Reshaping a nanobody against a PEBP family protein

An arginine on a loop marked this site on the target, a PEBP family protein from Variovorax. The starting binder, a 124-residue nanobody, gathered much of CDR3 around it, while CDR1 and CDR2 met largely nonpolar neighbours. Every structure and outcome here was computed, not measured.

Target sequence: MSQTPMSPWLLRWIGLPLRGRRAGDATLACNDPVLAALPQTLALHSDSFKHGHAMNVRQAGIGVGDNLSPELQWDTLPDGATHWALLIEDPDVPLRHAYVHGVASGPASVARLAEGELESYAGARPLPGHGPHRYVFQLFALTQPPDAPSTREQLMPLLRRHAVARGRLDGLFRRDWLRARPVAP

Starting nanobody: QVQLQQSGGGLVQAGGSLRLSCAASGRVFGIATMGWFRQAPGKEREFVGGIMEIGGITTYADSVRGRFTISRDDAKATVYLQMNSLKPEDTAVYYCATSNDMGLVTSPEDFEIWGQGTQVTVSS

Modelled complex:
Amino acid sequence: MSQTPMSPWLLRWIGLPLRGRRAGDATLACNDPVLAALPQTLALHSDSFKHGHAMNVRQAGIGVGDNLSPELQWDTLPDGATHWALLIEDPDVPLRHAYVHGVASGPASVARLAEGELESYAGARPLPGHGPHRYVFQLFALTQPPDAPSTREQLMPLLRRHAVARGRLDGLFRRDWLRARPVAP
Amino acid sequence: QVQLQQSGGGLVQAGGSLRLSCAASGRVFGIATMGWFRQAPGKEREFVGGIMEIGGITTYADSVRGRFTISRDDAKATVYLQMNSLKPEDTAVYYCATSNDMGLVTSPEDFEIWGQGTQVTVSS
């Protein structure tokens, strides 16, 4: 039997029966018991999409799009906050836990990230045919400088100890094909 | 940061077997697809086989189908390449790699993190 790569049409069929299998929101950082109690007062937004709406294909990962982080901005952090941290998660993967797409932090003097500025960003490449996935951008205001965390495991204890407010922005991405729709010869 | 540590390999007679291992450590993000590639002297790096985390679906290059088997041990974050019925044409440096692409990808440019490589030499 012939193998690799599976045709785009066959891969579409594999994703369809898994559409109901999703990690779910419980594993998102914003639903951690300590973090969920924080005031959700940070106004995180993007010029390129509204909360709950589709992101441009440019935000999808290499091979699907351009792997460019979206433009992001937020208002002044609360009094006493010196830094921010950002965690991007996909809770819609057909796995047990949400999938991490980026970790970043910076000083309170920065309240905007330009498109493509987030170097840790791993753009959307969800299972083809699985339906829309949420890419949940989770912003936290911190009262202490972070130690430049590069992983969720490094970031979560810092958030539990030092975060004082949070914000959330959901971008959607749907992938019907293994790559961007094939260009016929 | 995820690091891939390869082990196994070496010299074996034609018809023999080897098992390569690729252990992931320092996990930063989930690993959606793991692949094996090889590069013979003077040739481009080529896909050998891969395994998706979702469903454990495997695929193989035609040149190794039926002889090589990929398996994974999620508890150890390790992927194995069992190579049976080895031929001199299988002589190459073998690389494991990971991708955060949830679909089954087979091109080197779709993989972000690479192991250090291990030499497999099959003598006649």
């Amino acid at each position: 039997m012939s193998q690799t790569p599976m045709s785009p049409w066959l891969l579409r069929w594999i994703g369809l029966p898994l559409r109901g299998r999703r990690a779910g929101d419980a594993t998102l950082a914003c639903n951690d018991p300590v973090l969920a109690a924080l005031p959700q007062t940070l106004a995180l937004h993007s010029d390129s999409f509204k909360h709950g709406h589709a992101m441009n294909v440019r935000q999808a990962g290499i091979g699907v799009g351009d792997n460019l982080s979206p433009e992001l901005q937020w208002d002044t952090l609360p009094d006493g906050a010196t830094h921010w941290a950002l965690l991007i998660e996909d809770p819609d993967v057909p796995l047990r836990h949400a999938y991490v797409h980026g970790v970043a932090s910076g000083p309170a003097s920065v309240a905007r990230l330009a498109e493509g500025e987030l170097e840790s960003y791993a753009g959307a490449r969800p299972l083809p045919g699985h339906g829309p996935h949420r890419y949940v951008f989770q912003l936290f205001a911190l009262t202490q400088p972070p130690d430049a965390p590069s992983t969720r495991e490094q970031l979560m204890p810092l958030l539990r100890r030092h975060a004082v407010a949070r914000g959330r922005l959901d971008g959607l991405f749907r992938r019907d094909w293994l790559r961007a729709r094939p260009v016929a010869p | 940061q995820v690091q891939l540590q390869q082990s196994g390999g070496g010299l074996v007679q034609a018809g023999g077997s080897l098992r390569l291992s690729c252990a992931a450590s320092g996990r930063v993000f989930g690993i959606a697809t793991m692949g094996w590639f090889r590069q013979a002297p003077g040739k481009e790096r080529e896909f050998v086989g891969g395994i998706m985390e979702i469903g454990g679906i495997t695929t193989y290059a035609d040149s190794v189908r039926g002889r090589f088997t990929i398996s994974r041990d999620d508890a150890k974050a390790t992927v194995y390449l069992q190579m049976n019925s080895l031929k001199p044409e299988d002589t190459a440096v073998y690389y494991c790699a990971t991708s955060n692409d949830m679909g089954l990808v087979t091109s080197p440019e779709d993989f972000e993190i690479w192991g250090q490589g291990t030499q497999v030499t099959v003598s006649s």

Numbering runs sequentially along each chain, without an antibody scheme. Each step made replacements in the parent, the best design up to then.

With R27L in CDR1, the modelled interaction got stronger, and Leu27 was kept. Arginine had grazed target Thr151, and leucine only brushed Ser150 and Thr151. Binder Ile57 and Tyr60 found new contacts near the target's N terminus as others were lost, leaving no clear explanation.

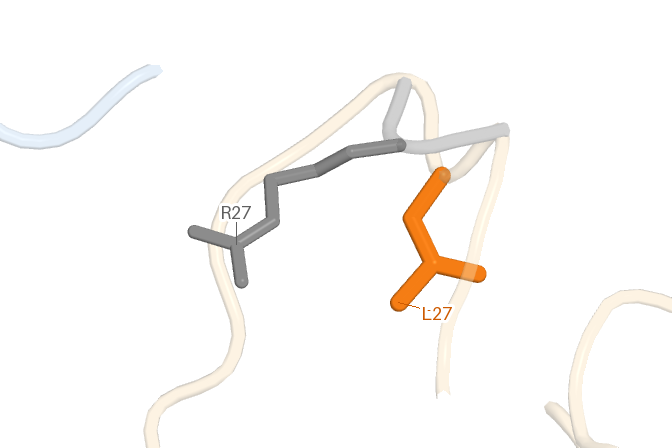
R27L, with the old binder overlaid on the new pose, the old side chain gray, the new orange, and no target residue (blue in close-ups) near enough to draw. Dashes in these pictures mark polar contacts in a single prediction; some don't hold up in repeat predictions, and the text doesn't count them.

I54Y in CDR2 came out far behind in the prediction. Isoleucine had rested against target Pro94, Leu95 and Leu127, whereas the variant could not be placed reliably. Tyrosine was perhaps too large for this nonpolar patch.

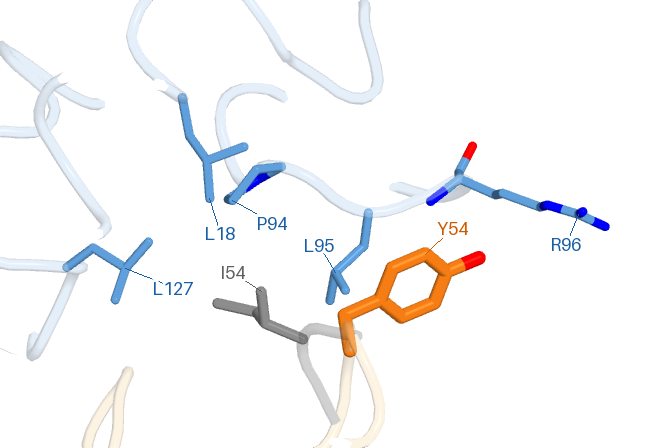
I54Y on the parent's pose, beside target Pro94, Leu95 and Leu127.

G30V in CDR1 with M102V in CDR3 was expected to hurt badly, and no dependable pose emerged. Gly30 had hydrogen-bonded to target Tyr99 through its backbone, while Met102 had lain against target Val93, Leu95, Tyr99, Pro126 and Leu127. Valine might have crowded the first site or underfilled the second.

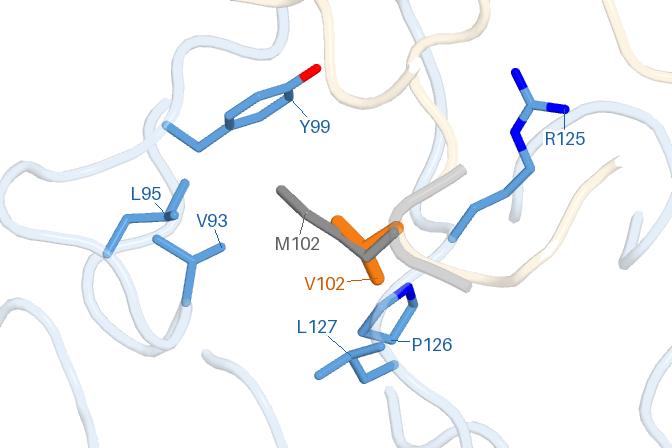
M102V on the parent's pose, among target Val93, Tyr99 and Leu127.

The predicted effect of T58R in CDR2 was strongly negative. Threonine had shared a backbone hydrogen bond with target Met6. The variant's placement was uncertain, possibly because a long, charged side chain disturbed that close approach.

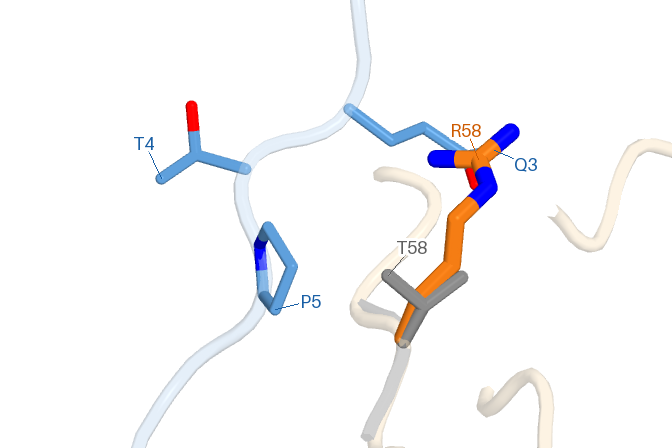
T58R on the parent's pose, near target Gln3, Thr4 and Pro5.

G55L in CDR2 with M102F came out far ahead in the prediction, and both were carried forward. Leu55 lightly touched target Leu18 and Arg21, where glycine had lacked a steady partner. Phe102 retained methionine's contacts, including a backbone bond to target Arg125, and its ring may have filled the space better. The pose shifted, bringing binder Phe29 onto target Gly102, Ser120 and Tyr121. Neither replacement could be credited alone.

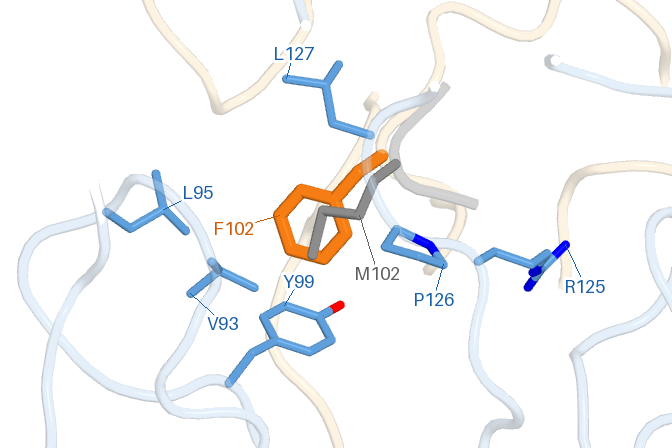
M102F among target Val93, Leu95, Tyr99 and Leu127.

After G103P in CDR3, the modelled interaction got much weaker, with no trustworthy pose. Glycine had only skimmed target Leu11, Pro128, Arg175 and Leu178, so its value probably lay in a backbone shape that proline could not adopt.

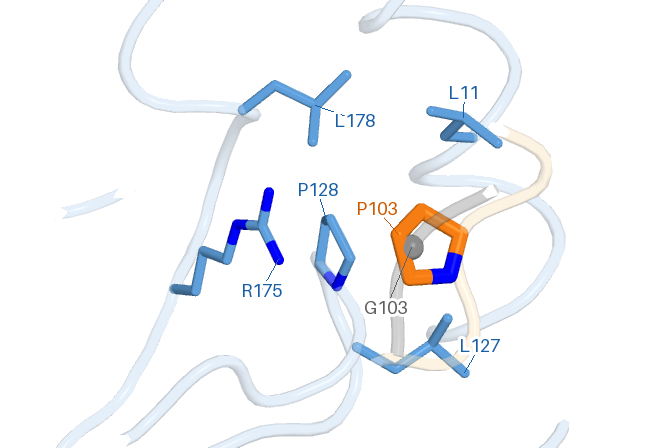
G103P near target Leu11, Pro128 and Arg175.

Pairing E53M in CDR2 with F102L had a large negative predicted effect and left the pose unresolved. Glu53 had leaned on target Leu95, part of the patch Phe102 also covered. Losing the carboxylate, the ring or both could have been responsible.

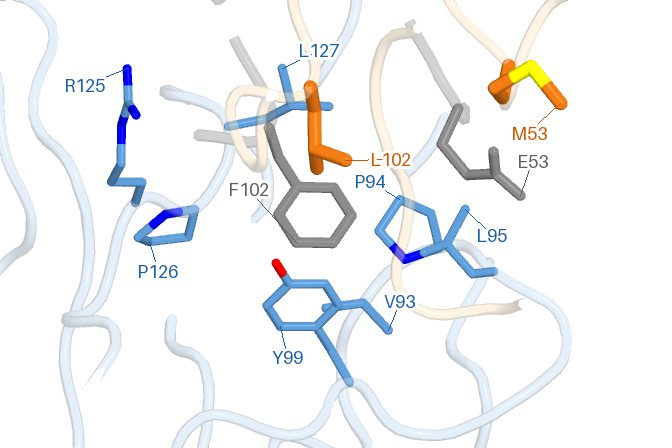
E53M and F102L beside target Val93, Leu95 and Tyr99.

D110Q in CDR3 came out about level in the prediction, so the parent stayed. Aspartate had made a salt bridge with target Arg179 and a backbone hydrogen bond to Arg125; glutamine merely grazed Arg125. Either those bonds mattered little, or new CDR2 contacts with target Thr4, Met6 and Leu11 compensated.

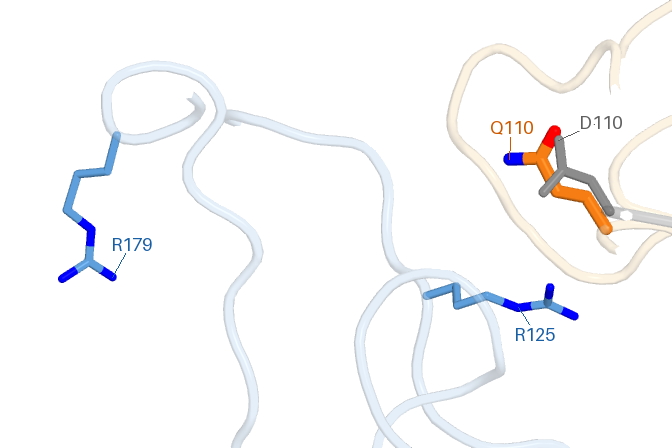
D110Q with target Arg125 and Arg179.

D101Y with L104K, both in CDR3, fell far behind in the prediction, without a credible pose. Asp101 had lain against target Arg125 and formed a salt bridge with Arg175, while Leu104 had brushed target Met6 and Leu11. Removing an acid near arginines and adding charge near nonpolar residues were both plausible costs.

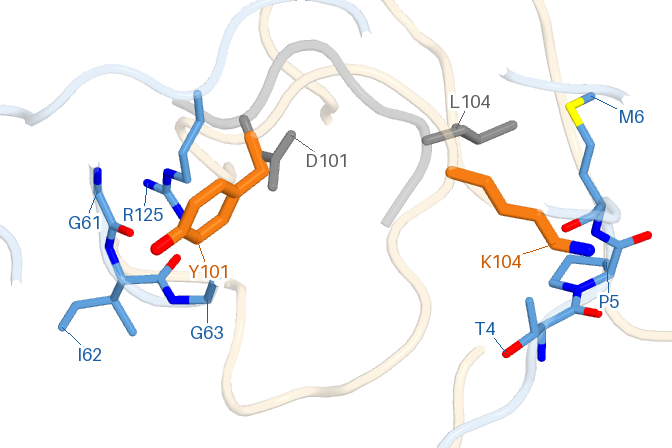
D101Y and L104K on the parent's pose, near target Met6, Ile62 and Arg125.

A32L in CDR1 was expected to hurt greatly. Leucine pressed on target Tyr99, which alanine had scarcely reached, but the pose shifted and binder Asn100 lost its hydrogen bond to that tyrosine. The added bulk seemed to displace the binder.

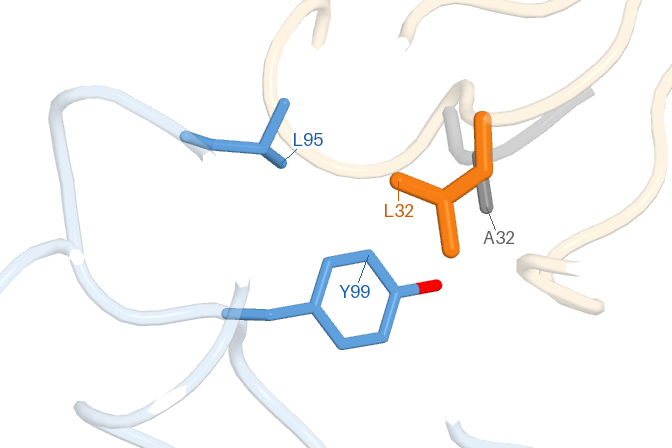
A32L beside target Leu95 and Tyr99.

T59W in CDR2 with L104F made the modelled interaction much weaker. In a shifted pose, Phe104 settled against target Met6 and Ile14, more contact than leucine had made. However, Trp59 lost threonine's contact with target Pro5, and binder Thr106 left that proline too, which may have outweighed the gain.

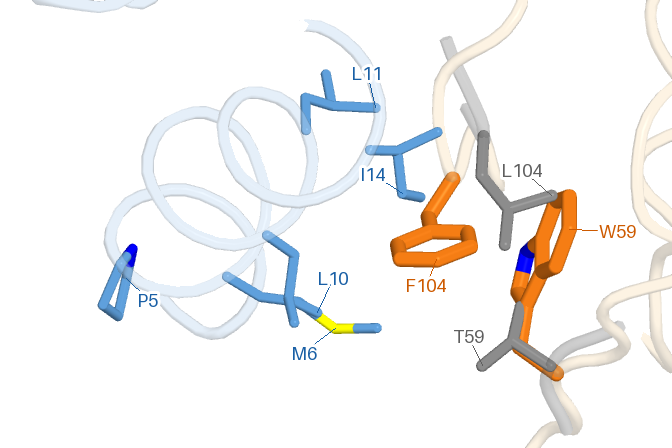
T59W and L104F near target Pro5, Met6 and Ile14.

T59A with T106L in CDR3 came out behind in the prediction. Both threonines had touched target Pro5, and Thr106 had hydrogen-bonded to the backbone of target Gln3. Neither new residue held a steady contact, suggesting that small polar side chains suited this stretch.

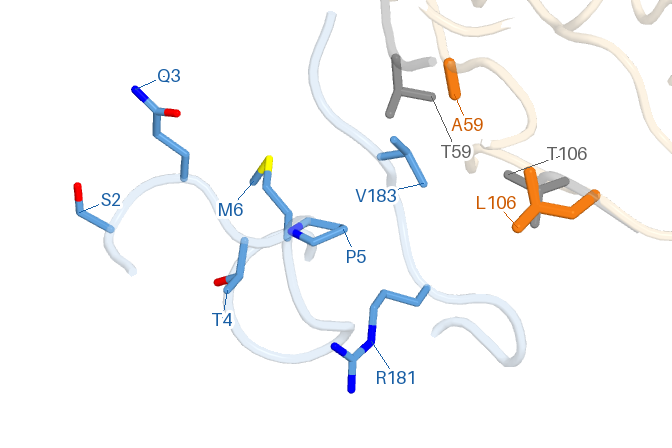
T59A and T106L near target Gln3, Thr4 and Pro5.

For G30W, the predicted effect was sharply negative. Tryptophan kept the backbone bond to target Tyr99 and added packing there, but the binder moved, and its Phe29 lost target His101, Gly102 and Ser120. As at position 32, extra bulk apparently cost contacts elsewhere.

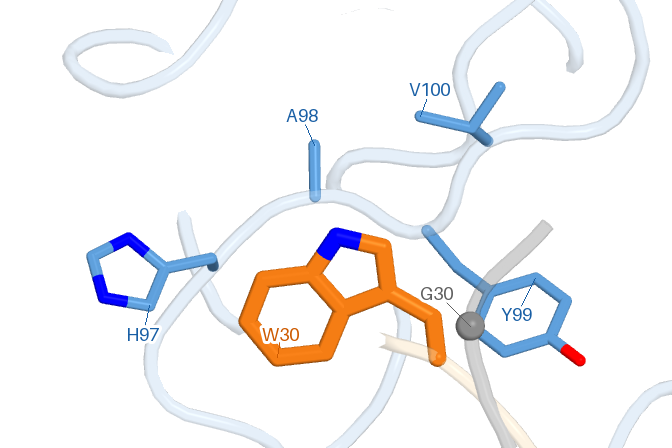
G30W beside target His97, Ala98, Tyr99 and Val100.

L27E with F102Q was expected to help, and both entered the parent. Where leucine had hardly engaged, Glu27 lay against target Val100 and Thr151 and hydrogen-bonded to the Arg152 backbone. Gln102 gave up target Val93 and Leu95 but added hydrogen bonds to Asp90 and the Leu127 backbone, so this seemingly greasy pocket also offered polar partners. As the pose shifted, binder Phe29 traded earlier packing for target His97 and a backbone bond with Val100, and binder Glu53 bonded to His97. Each replacement's share remained unknown.

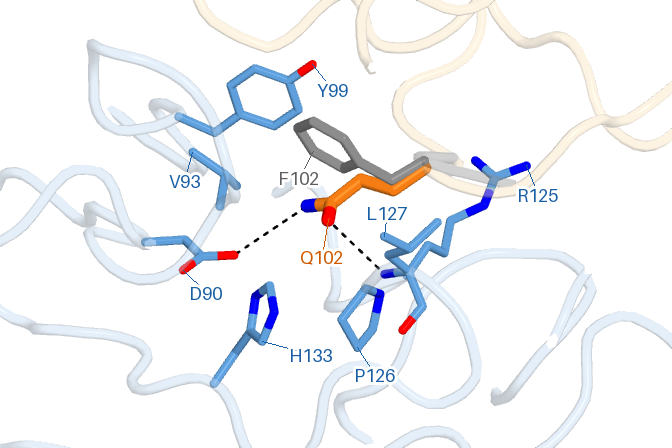
F102Q among target Asp90, Tyr99, Arg125 and Leu127.

Under F29L in CDR1 with D101W, the modelled interaction got far weaker, and no pose was convincing. Phe29 had rested on target His97, and Asp101 had formed salt bridges with target Arg125 and Arg175. Tryptophan could not supply that charge, though the smaller residue at 29 may also have contributed.

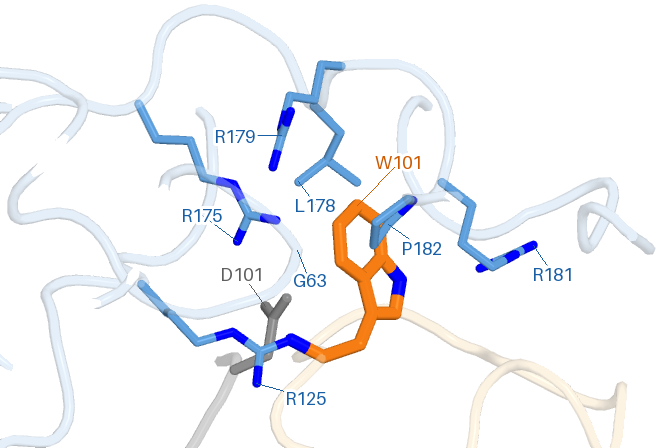
D101W near target Arg125, Arg175 and Arg181.

D110Y had a negative predicted effect. Tyrosine retained the backbone bond to target Arg125 and reached Ile62 and Gly63, but lost the Arg179 salt bridge. Since glutamine had shed that bridge harmlessly, the likelier cause was the shifted pose, in which binder Phe29 lost its backbone bond to target Val100.

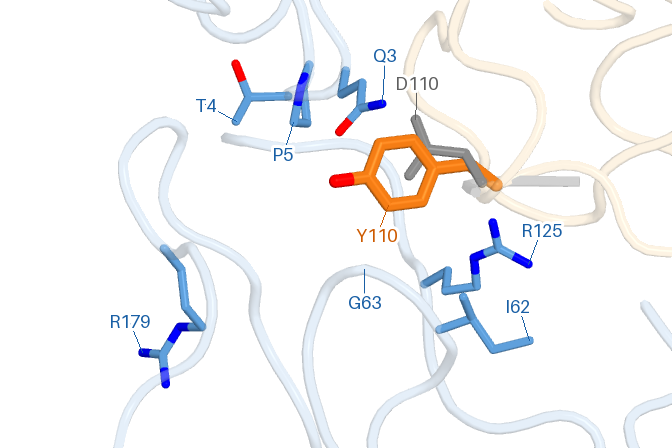
D110Y near target Ile62, Gly63, Arg125 and Arg179.

L104Y came out ahead in the prediction and was kept. Leucine had contacted target Leu11, while tyrosine spanned both Pro8 and Leu11, its ring presumably covering more of that helical surface. This hinted that T59W had caused the earlier setback with L104F, although the parents differed.

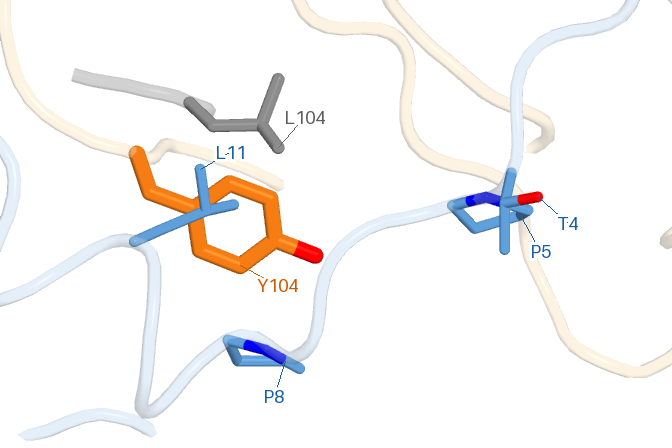
L104Y beside target Pro8 and Leu11.

That step gave the best design overall, far ahead of the start in the prediction, carrying R27E, G55L, M102Q and L104Y.

Final nanobody: QVQLQQSGGGLVQAGGSLRLSCAASGEVFGIATMGWFRQAPGKEREFVGGIMEILGITTYADSVRGRFTISRDDAKATVYLQMNSLKPEDTAVYYCATSNDQGYVTSPEDFEIWGQGTQVTVSS

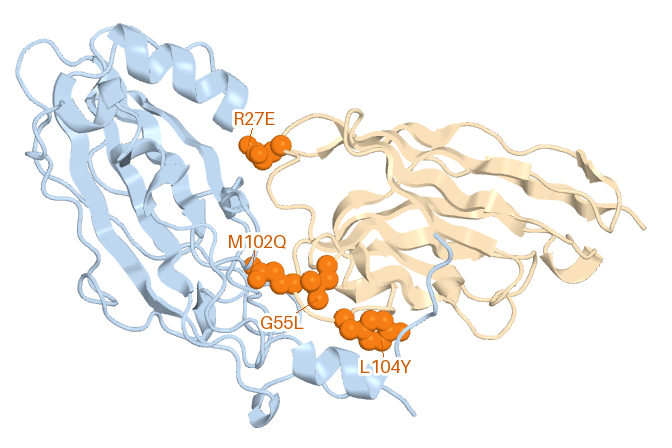
The final complex, with the target pale blue, the binder pale orange and side chains that differ from the start as orange spheres.

The predictions favored a binder whose CDR3 surrounded target Arg125, with salt bridges from Asp101 and Glu112 and hydrogen bonds from Ser99, Asn100 and the backbones of residues 102 and 110. At binder position 102, the preferred designs had a side chain long enough to reach into the pocket by target Tyr99 and Leu127, either filling it, as phenylalanine did, or hydrogen-bonding within it, as glutamine did. Tyrosine suited 104, against the target's N-terminal helix, and isoleucine suited 54. In the best model, binder Glu27, Phe29 and Glu53 extended the interface along target Leu95, His97 and Val100.

The predictions disfavored bulk at binder positions 30, 32 and 54, arginine at 58, proline at 103 and tyrosine at 110. Designs lacking Asp101 or Thr59 also fell behind, though always with a second replacement present. An added contact was not enough by itself: larger side chains often gained one while the modelled binder shifted and let go of others.